Mutating a nanobody against a Mastigocoleus tryptophan-rich protein

The target is a tryptophan-rich protein from Mastigocoleus, or possibly one domain of it. The site combines aromatic strand residues, a helical leucine and charged loops.

Target sequence: MPKKQKYPHLLNSKWTSQKKIDGWRHFRVINRKNQSKWVYAEMVAACDPEVRFWINAQLLKDRSQWEAGWLSLREMHGGD

Starting nanobody: EVQLVESGGGLVQAGGSLRLSCVASGITFRNYPMAWYRQPPGNERDWVATILYGLTYYADSVKGRFTVSRDNAKNTLYLQMNSLEPEDTATYYCWDTSREIWGQGTLVTVSS

Backbone model:
């Protein structure tokens, strides 16, 4: 489901990155935290729990890099 | 043991430039995001910039003045700071987002 609102349902949300991050494109948010005025999401690869990192959740709004859901590359390209 | 060491801070006049470095040891940089934060005196740490692959993201307050980059061969993250203003005065930290590790920080003081 495309994200059209500020961080609704961030925890447990699914995301596809435009490029591989350490070999994977499909991620799930498994944790969130607020620090100062920012919201952070902990991303983990769907199939590899060793591939994980935190990002400022604002970066998930960059649709050239992130798309909601676990999509194929073809779906990413067509889902403006 | 993973360590991050920032350097390049100092005293600079408003309008000046500085280049900060963050050298990592105990890890090899990959496509994981890396970030710069800053902590102004008496305030909380605040996000400055993130680099993911070759994509860069900036807080509005620094956009157009700061440039984040990295050299994976040297395990080094950079922050080029131009057109510095007194409100940029802070301790600057780099952050390894995958290991949740912070450096000790490097102080930047911008005088008017």
């Amino acid at each position: 489901m495309p994200k059209k609102q500020k961080y609704p349902h961030l925890l447990n949300s699914k995301w596809t990155s435009q490029k591989k991050i350490d070999g994977w494109r499909h991620f799930r948010v498994i944790n969130r935290k607020n620090q100062s005025k920012w919201v952070y999401a902990e991303m983990v690869a769907a199939c590899d729990p060793e591939v994980r990192f935190w990002i400022n959740a604002q970066l998930l709004k960059d649709r050239s890099q992130w798309e909601a859901g676990w999509l194929s590359l073809r779906e990413m390209h067509g889902g403006d | 043991e993973v360590q991050l060491v920032e350097s390049g801070g100092g005293l600079v006049q408003a309008g000046g430039s500085l280049r900060l470095s963050c050298v990592a040891s105990g890890i090899t940089f990959r496509n994981y995001p890396m970030a710069w934060y800053r902590q102004p005196p008496g305030n909380e740490r605040d996000w400055v910039a993130t680099i993911l692959y070759g994509l860069t993201y900036y807080a509005d307050s620094v956009k157009g003045r700061f440039t984040v980059s990295r050299d994976n061969a040297k395990n080094t993250l950079y922050l080029q700071m131009n057109s510095l203003e007194p409100e940029d005065t802070a301790t600057y930290y780099c952050w390894d987002t995958s290991r949740e590790i912070w450096g000790q920080g490097t102080l930047v003081t911008v005088s008017s």

Initially, the binder's CDR1 and CDR2 loops meet target residues including Ile21, Phe53 and Leu59, CDR3 meets Tyr40 and Trp54, and the framework reaches Lys37 and Trp38. Numbering is sequential along each chain. All structures and outcomes here are computed predictions, with no affinity measurements behind them. Each mutant is built from and compared with the best binder so far, the incumbent.

What does Asn31Thr/Tyr32Lys do in CDR1? It ranks better and becomes the incumbent. Position 31 makes no steady contact either way, and Lys32 gives up the tyrosine's packing and hydrogen bond with target Asp22. The pose shifts: binder Trp47 leaves target Trp38, while binder Glu44 and Arg45 bond to target Lys37 and binder Thr97 meets target Tyr40. The benefit may come from this repositioning.

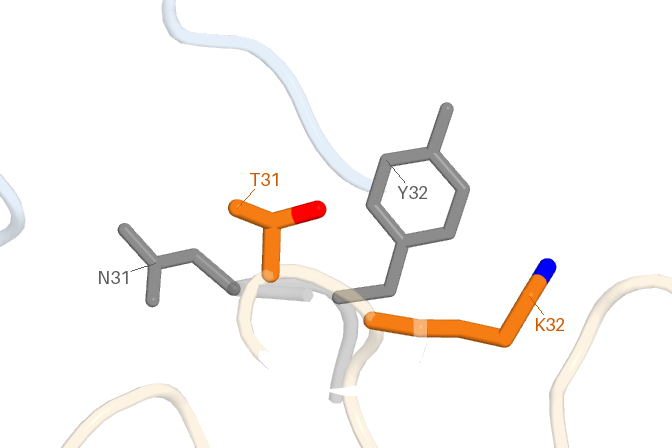
Asn31Thr/Tyr32Lys, with old side chains gray, new ones orange and the old binder laid onto the new pose; target residues, otherwise blue, are too distant to appear. Throughout, dashed lines are the polar contacts of just the one model drawn; a bond that most other predictions lack is treated as absent in the text.

How does Pro33Gly/Tyr57Gly fare? Predicted affinity falls. Binder Pro33 rests against target Phe53, while binder Tyr57 lies against target Leu59, Gln65 and Trp66, hydrogen-bonding to the last. The glycines keep only a faint touch on Leu59, and the pose shifts. New contacts elsewhere apparently cannot compensate.

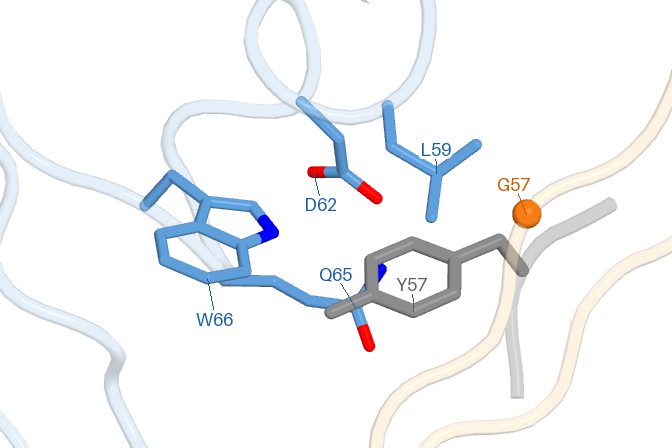
Tyr57Gly beside target Leu59, Asp62, Gln65 and Trp66.

What follows from Pro33Glu/Leu52Tyr/Tyr57Leu? The mutant ranks far worse and cannot be placed reliably. Binder Pro33 and Leu52 both touch target Phe53 in the incumbent, so added charge or bulk there may hurt, as may losing the Tyr57 ring.

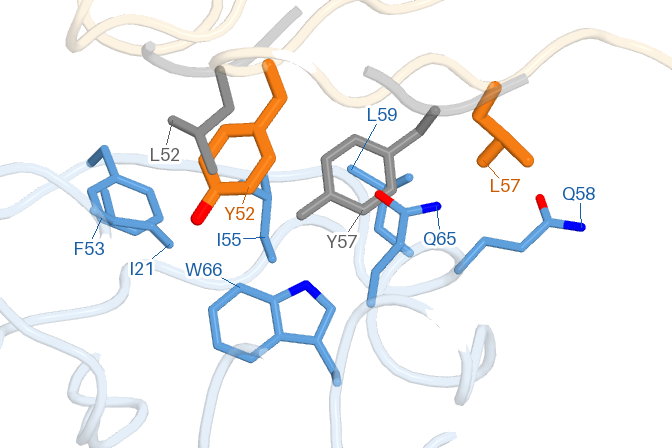
Leu52Tyr/Tyr57Leu with target Ile21, Phe53, Leu59 and Trp66.

Does Tyr57Met/Trp95Tyr/Glu100Asn help? It is a far poorer predicted binder, with an uncertain pose. Binder Trp95 only grazes target Gln35 and Tyr40, and binder Glu100 leans on that same glutamine. Methionine cannot reproduce Tyr57's hydrogen bond to target Trp66, which is one plausible cause.

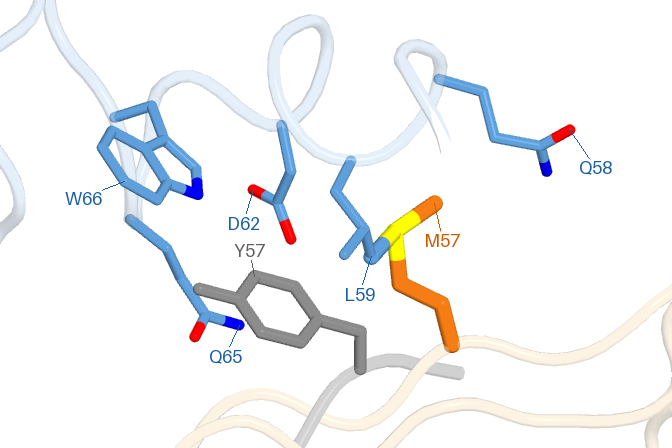
Tyr57Met near target Leu59, Gln65 and Trp66.

What about Tyr57Trp/Glu100Gln? Predicted affinity falls sharply, and no dependable pose emerges. Tryptophan may be too large for the tyrosine's place beside target Leu59 and Trp66, although the lost charge at binder position 100 could also matter.

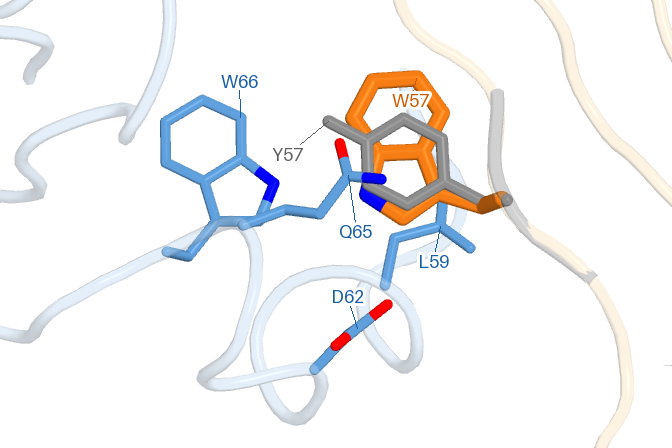
Tyr57Trp beside target Leu59, Gln65 and Trp66.

Where does Pro33Ser/Tyr57Ile rank? Far worse, with its placement unresolved. Serine lacks the proline ring that meets target Phe53, and isoleucine lacks the hydroxyl that could bond to target Trp66. Either loss might unsettle the interface.

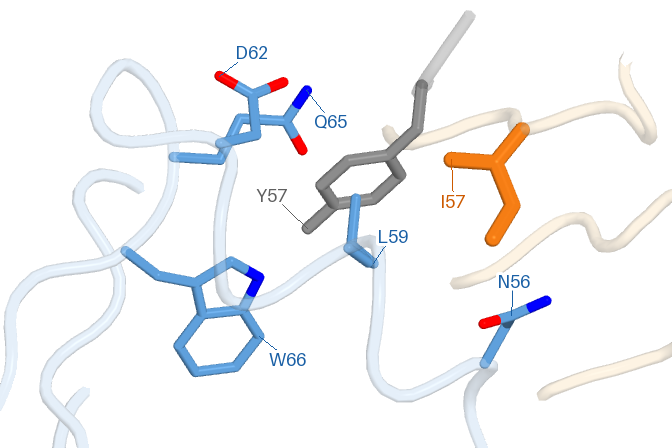
Tyr57Ile among target Asn56, Leu59, Gln65 and Trp66.

What is the effect of Met34Ile/Tyr53Glu/Leu55Ile? The modelled interface deteriorates greatly. Binder position 34 stays out of contact, and Ile55 keeps target Lys19 and Ile21 while adding Gln65. Binder Tyr53 covers target Ile21, Asp22 and Phe53; glutamate loses Phe53 and bonds to the Asp22 backbone, bringing two negative charges close together. Repulsion may contribute.

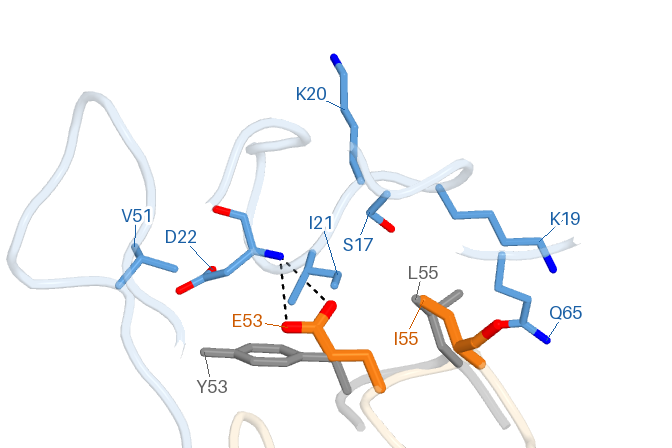
Tyr53Glu/Leu55Ile with target Lys19, Ile21, Asp22 and Gln65.

How does Leu52Ser/Tyr53Arg/Tyr57Asn compare? It is expected to reduce affinity severely. Its contacts cannot be assigned, but strongly polar side chains probably suit target Ile21, Phe53 and Leu59 less well than the leucine and tyrosines they replace.

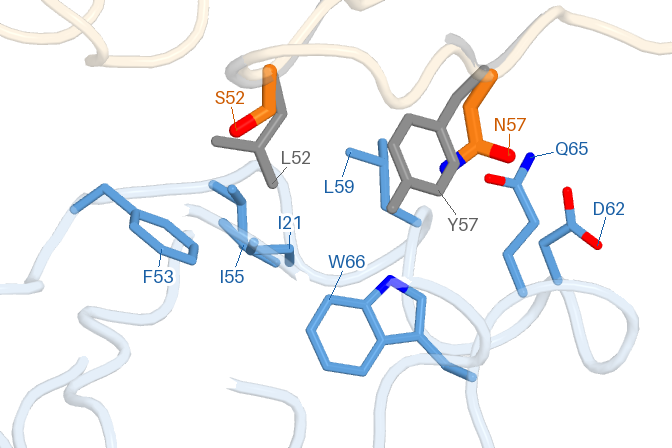
Leu52Ser/Tyr57Asn laid onto the earlier design's pose, near target Ile21, Phe53, Leu59 and Trp66.

What happens with Leu55Tyr/Tyr57Val? This is a much poorer predicted binder, lacking a trustworthy pose. Tyrosine may crowd the spot where binder Leu55 meets target Lys19 and Ile21, while valine is probably too short to span target Leu59, Gln65 and Trp66.

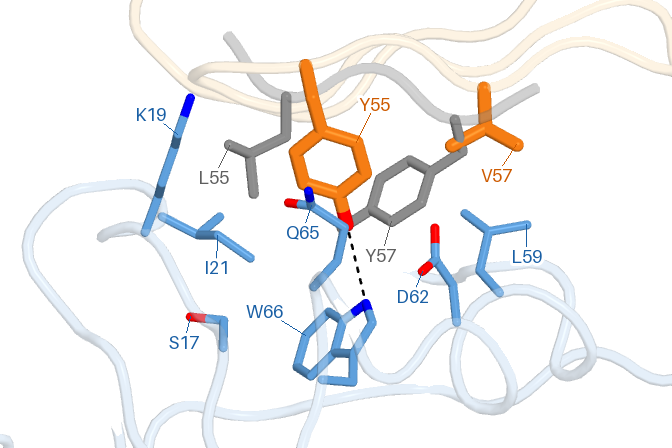
Leu55Tyr/Tyr57Val with target Lys19, Ile21, Leu59 and Trp66.

Does Leu52Asn/Glu100Arg change the ranking? It ranks far worse, and the pose is uncertain even with binder Tyr57 intact. Asparagine replaces a hydrophobic contact with target Phe53, and arginine reverses a charge beside target Gln35. Their effects cannot be separated.

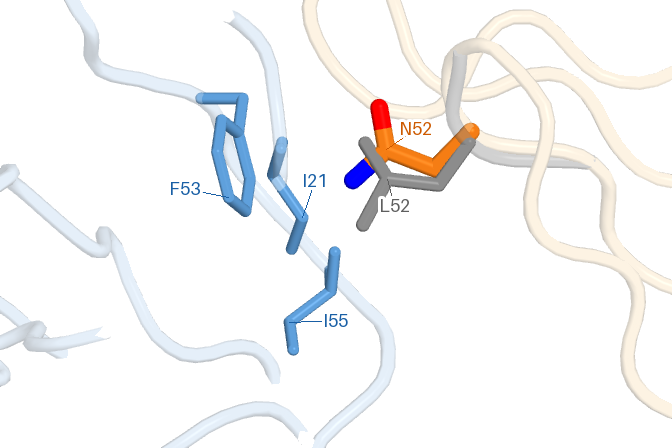
Leu52Asn laid onto the earlier design's pose, near target Ile21, Phe53 and Ile55.

What does Trp95Gln/Ser98Asp do in CDR3? Predicted affinity rises greatly, making this the incumbent. Gln95 hydrogen-bonds to target Tyr40, which tryptophan only brushes, and Asp98 bonds to the backbone of target Trp54, whereas serine has no steady partner. Binder Glu100 gains a salt bridge to target Lys33, and binder Trp47 regains target Trp38. Well-placed polar groups seem to suit these strands.

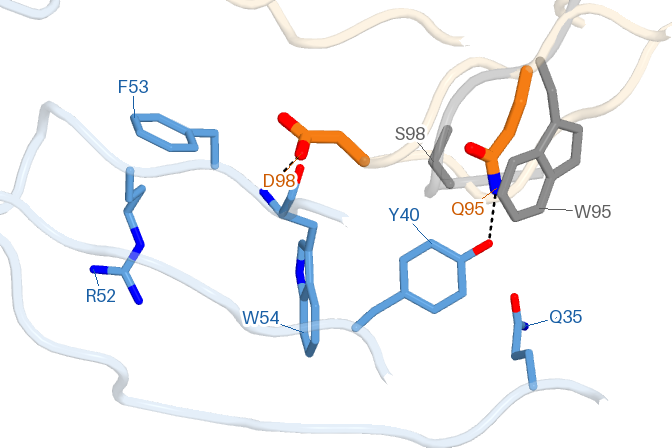
Trp95Gln/Ser98Asp with target Gln35, Tyr40, Phe53 and Trp54.

How does Leu52Phe/Thr56Arg/Tyr57Ala fare? The modelled interface deteriorates markedly. Binder Phe52 extends the leucine's contact with target Phe53 to Ile55 and Leu59. However, Arg56 loses the backbone hydrogen bond to target Gln65, and Ala57 retains only target Leu59. These losses appear to outweigh the added packing.

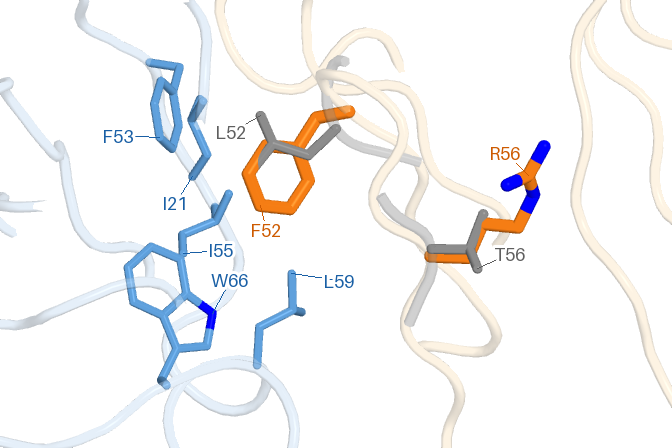
Leu52Phe/Thr56Arg near target Phe53, Ile55, Leu59 and Trp66.

What about Thr56Ile/Gln95Tyr? It is expected to reduce affinity. Ile56 merely grazes target Gln65, losing the backbone bond. Tyr95 lies against target Tyr40 but hydrogen-bonds to target Gln35 instead. Either exchange could account for the decline.

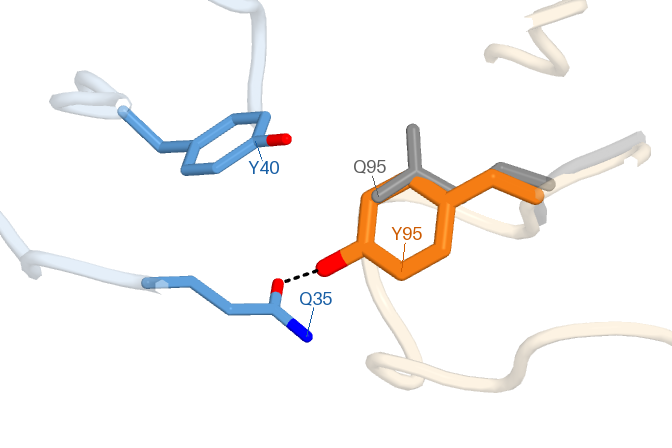
Gln95Tyr beside target Gln35 and Tyr40.

Where does Tyr53Phe/Gln95Trp rank? Far worse, which the contacts do not readily explain. The phenylalanine keeps the tyrosine's partners, and Trp95 still bonds to target Tyr40 while packing against it and Gln35. Binder Thr97 trades packing on target Trp54 for a bond to its backbone. Asp98 remains, so it does not by itself secure the earlier gain.

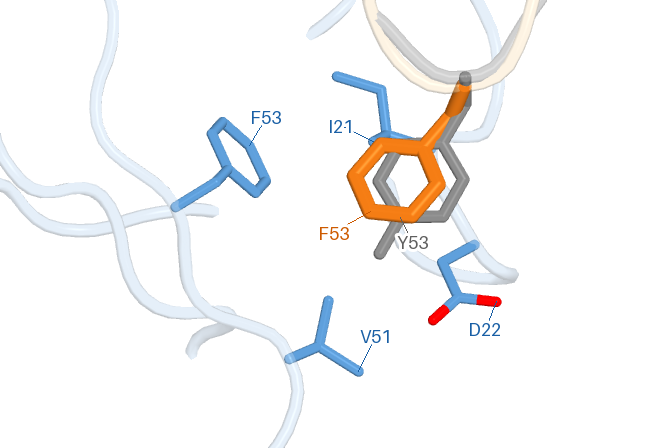
Tyr53Phe with target Ile21, Asp22, Val51 and Phe53.

What follows from Pro33Phe/Tyr53Met? Predicted affinity falls steeply. Both positions lose target Phe53, with binder Phe33 moving to target Trp54, Ile55 and Asn56. Binder Thr56 loses its bond to target Gln65, and binder Tyr57 lets go of target Trp66, suggesting that the disturbance spreads along CDR2.

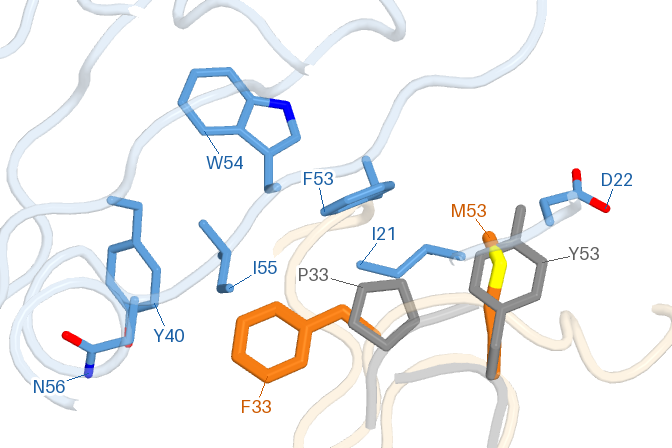
Pro33Phe/Tyr53Met among target Ile21, Asp22, Phe53, Trp54, Ile55 and Asn56.

How does Phe29Lys/Tyr53Asp/Thr56Glu compare? It is a better predicted binder and becomes the incumbent. Position 29 stays out of contact, and Glu56 preserves the backbone bond to target Gln65. Binder Asp53 gives up target Phe53, keeps Ile21 and bonds to the Asp22 backbone. Being shorter than glutamate, it may avoid the charge clash, though its contribution is not isolated. Binder Thr31 now touches target Asp22, and binder Lys32 bonds to the backbone of target Arg52.

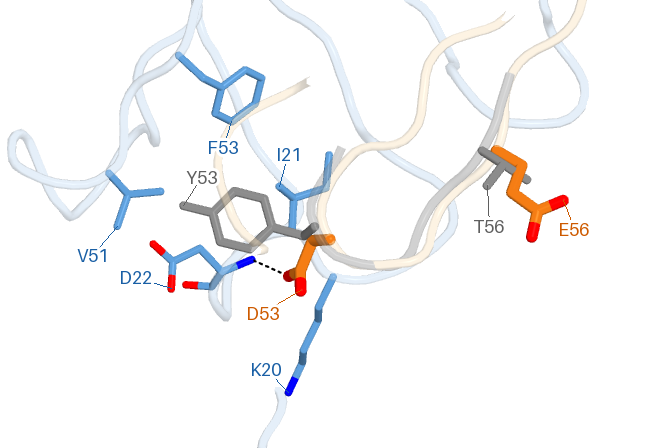
Tyr53Asp/Thr56Glu near target Lys20, Ile21, Asp22 and Phe53.

This mutant is the best overall and ranks far better than the start, with a confidently modelled interface. It carries Phe29Lys/Asn31Thr/Tyr32Lys/Tyr53Asp/Thr56Glu/Trp95Gln/Ser98Asp.

Final nanobody: EVQLVESGGGLVQAGGSLRLSCVASGITKRTKPMAWYRQPPGNERDWVATILDGLEYYADSVKGRFTVSRDNAKNTLYLQMNSLEPEDTATYYCQDTDREIWGQGTLVTVSS

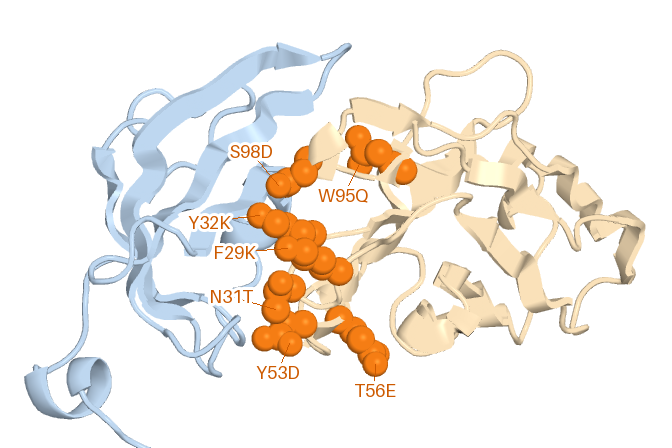
The final complex, with the target pale blue, the binder pale orange and side chains differing from the start as orange spheres.

The predictions favor a hydrophobic center with polar edges. At the center, binder Pro33 and Leu52 cover target Phe53, binder Leu55 meets target Lys19 and Ile21, and binder Tyr57 supplies a ring and hydrogen bond at target Leu59, Gln65 and Trp66. Every mutant replacing Pro33, Leu52, Leu55 or Tyr57 ranks worse, although none changes just one residue.

At the edges, they favor binder Gln95, Asp98 and Glu100 facing target Tyr40, the Trp54 backbone and Lys33, respectively. Binder position 53 accepts a short polar side chain, and position 56 does best with threonine or glutamate, which keep the backbone bond to target Gln65. The framework contributes Tyr37 and Trp47 against target Trp38, and acidic Glu44 and Asp46 beside target Lys37. The predictions argue against bulky aromatics at binder position 95, a like charge close to target Asp22, and extra packing bought at the cost of the bonds to target Gln65 and Trp66.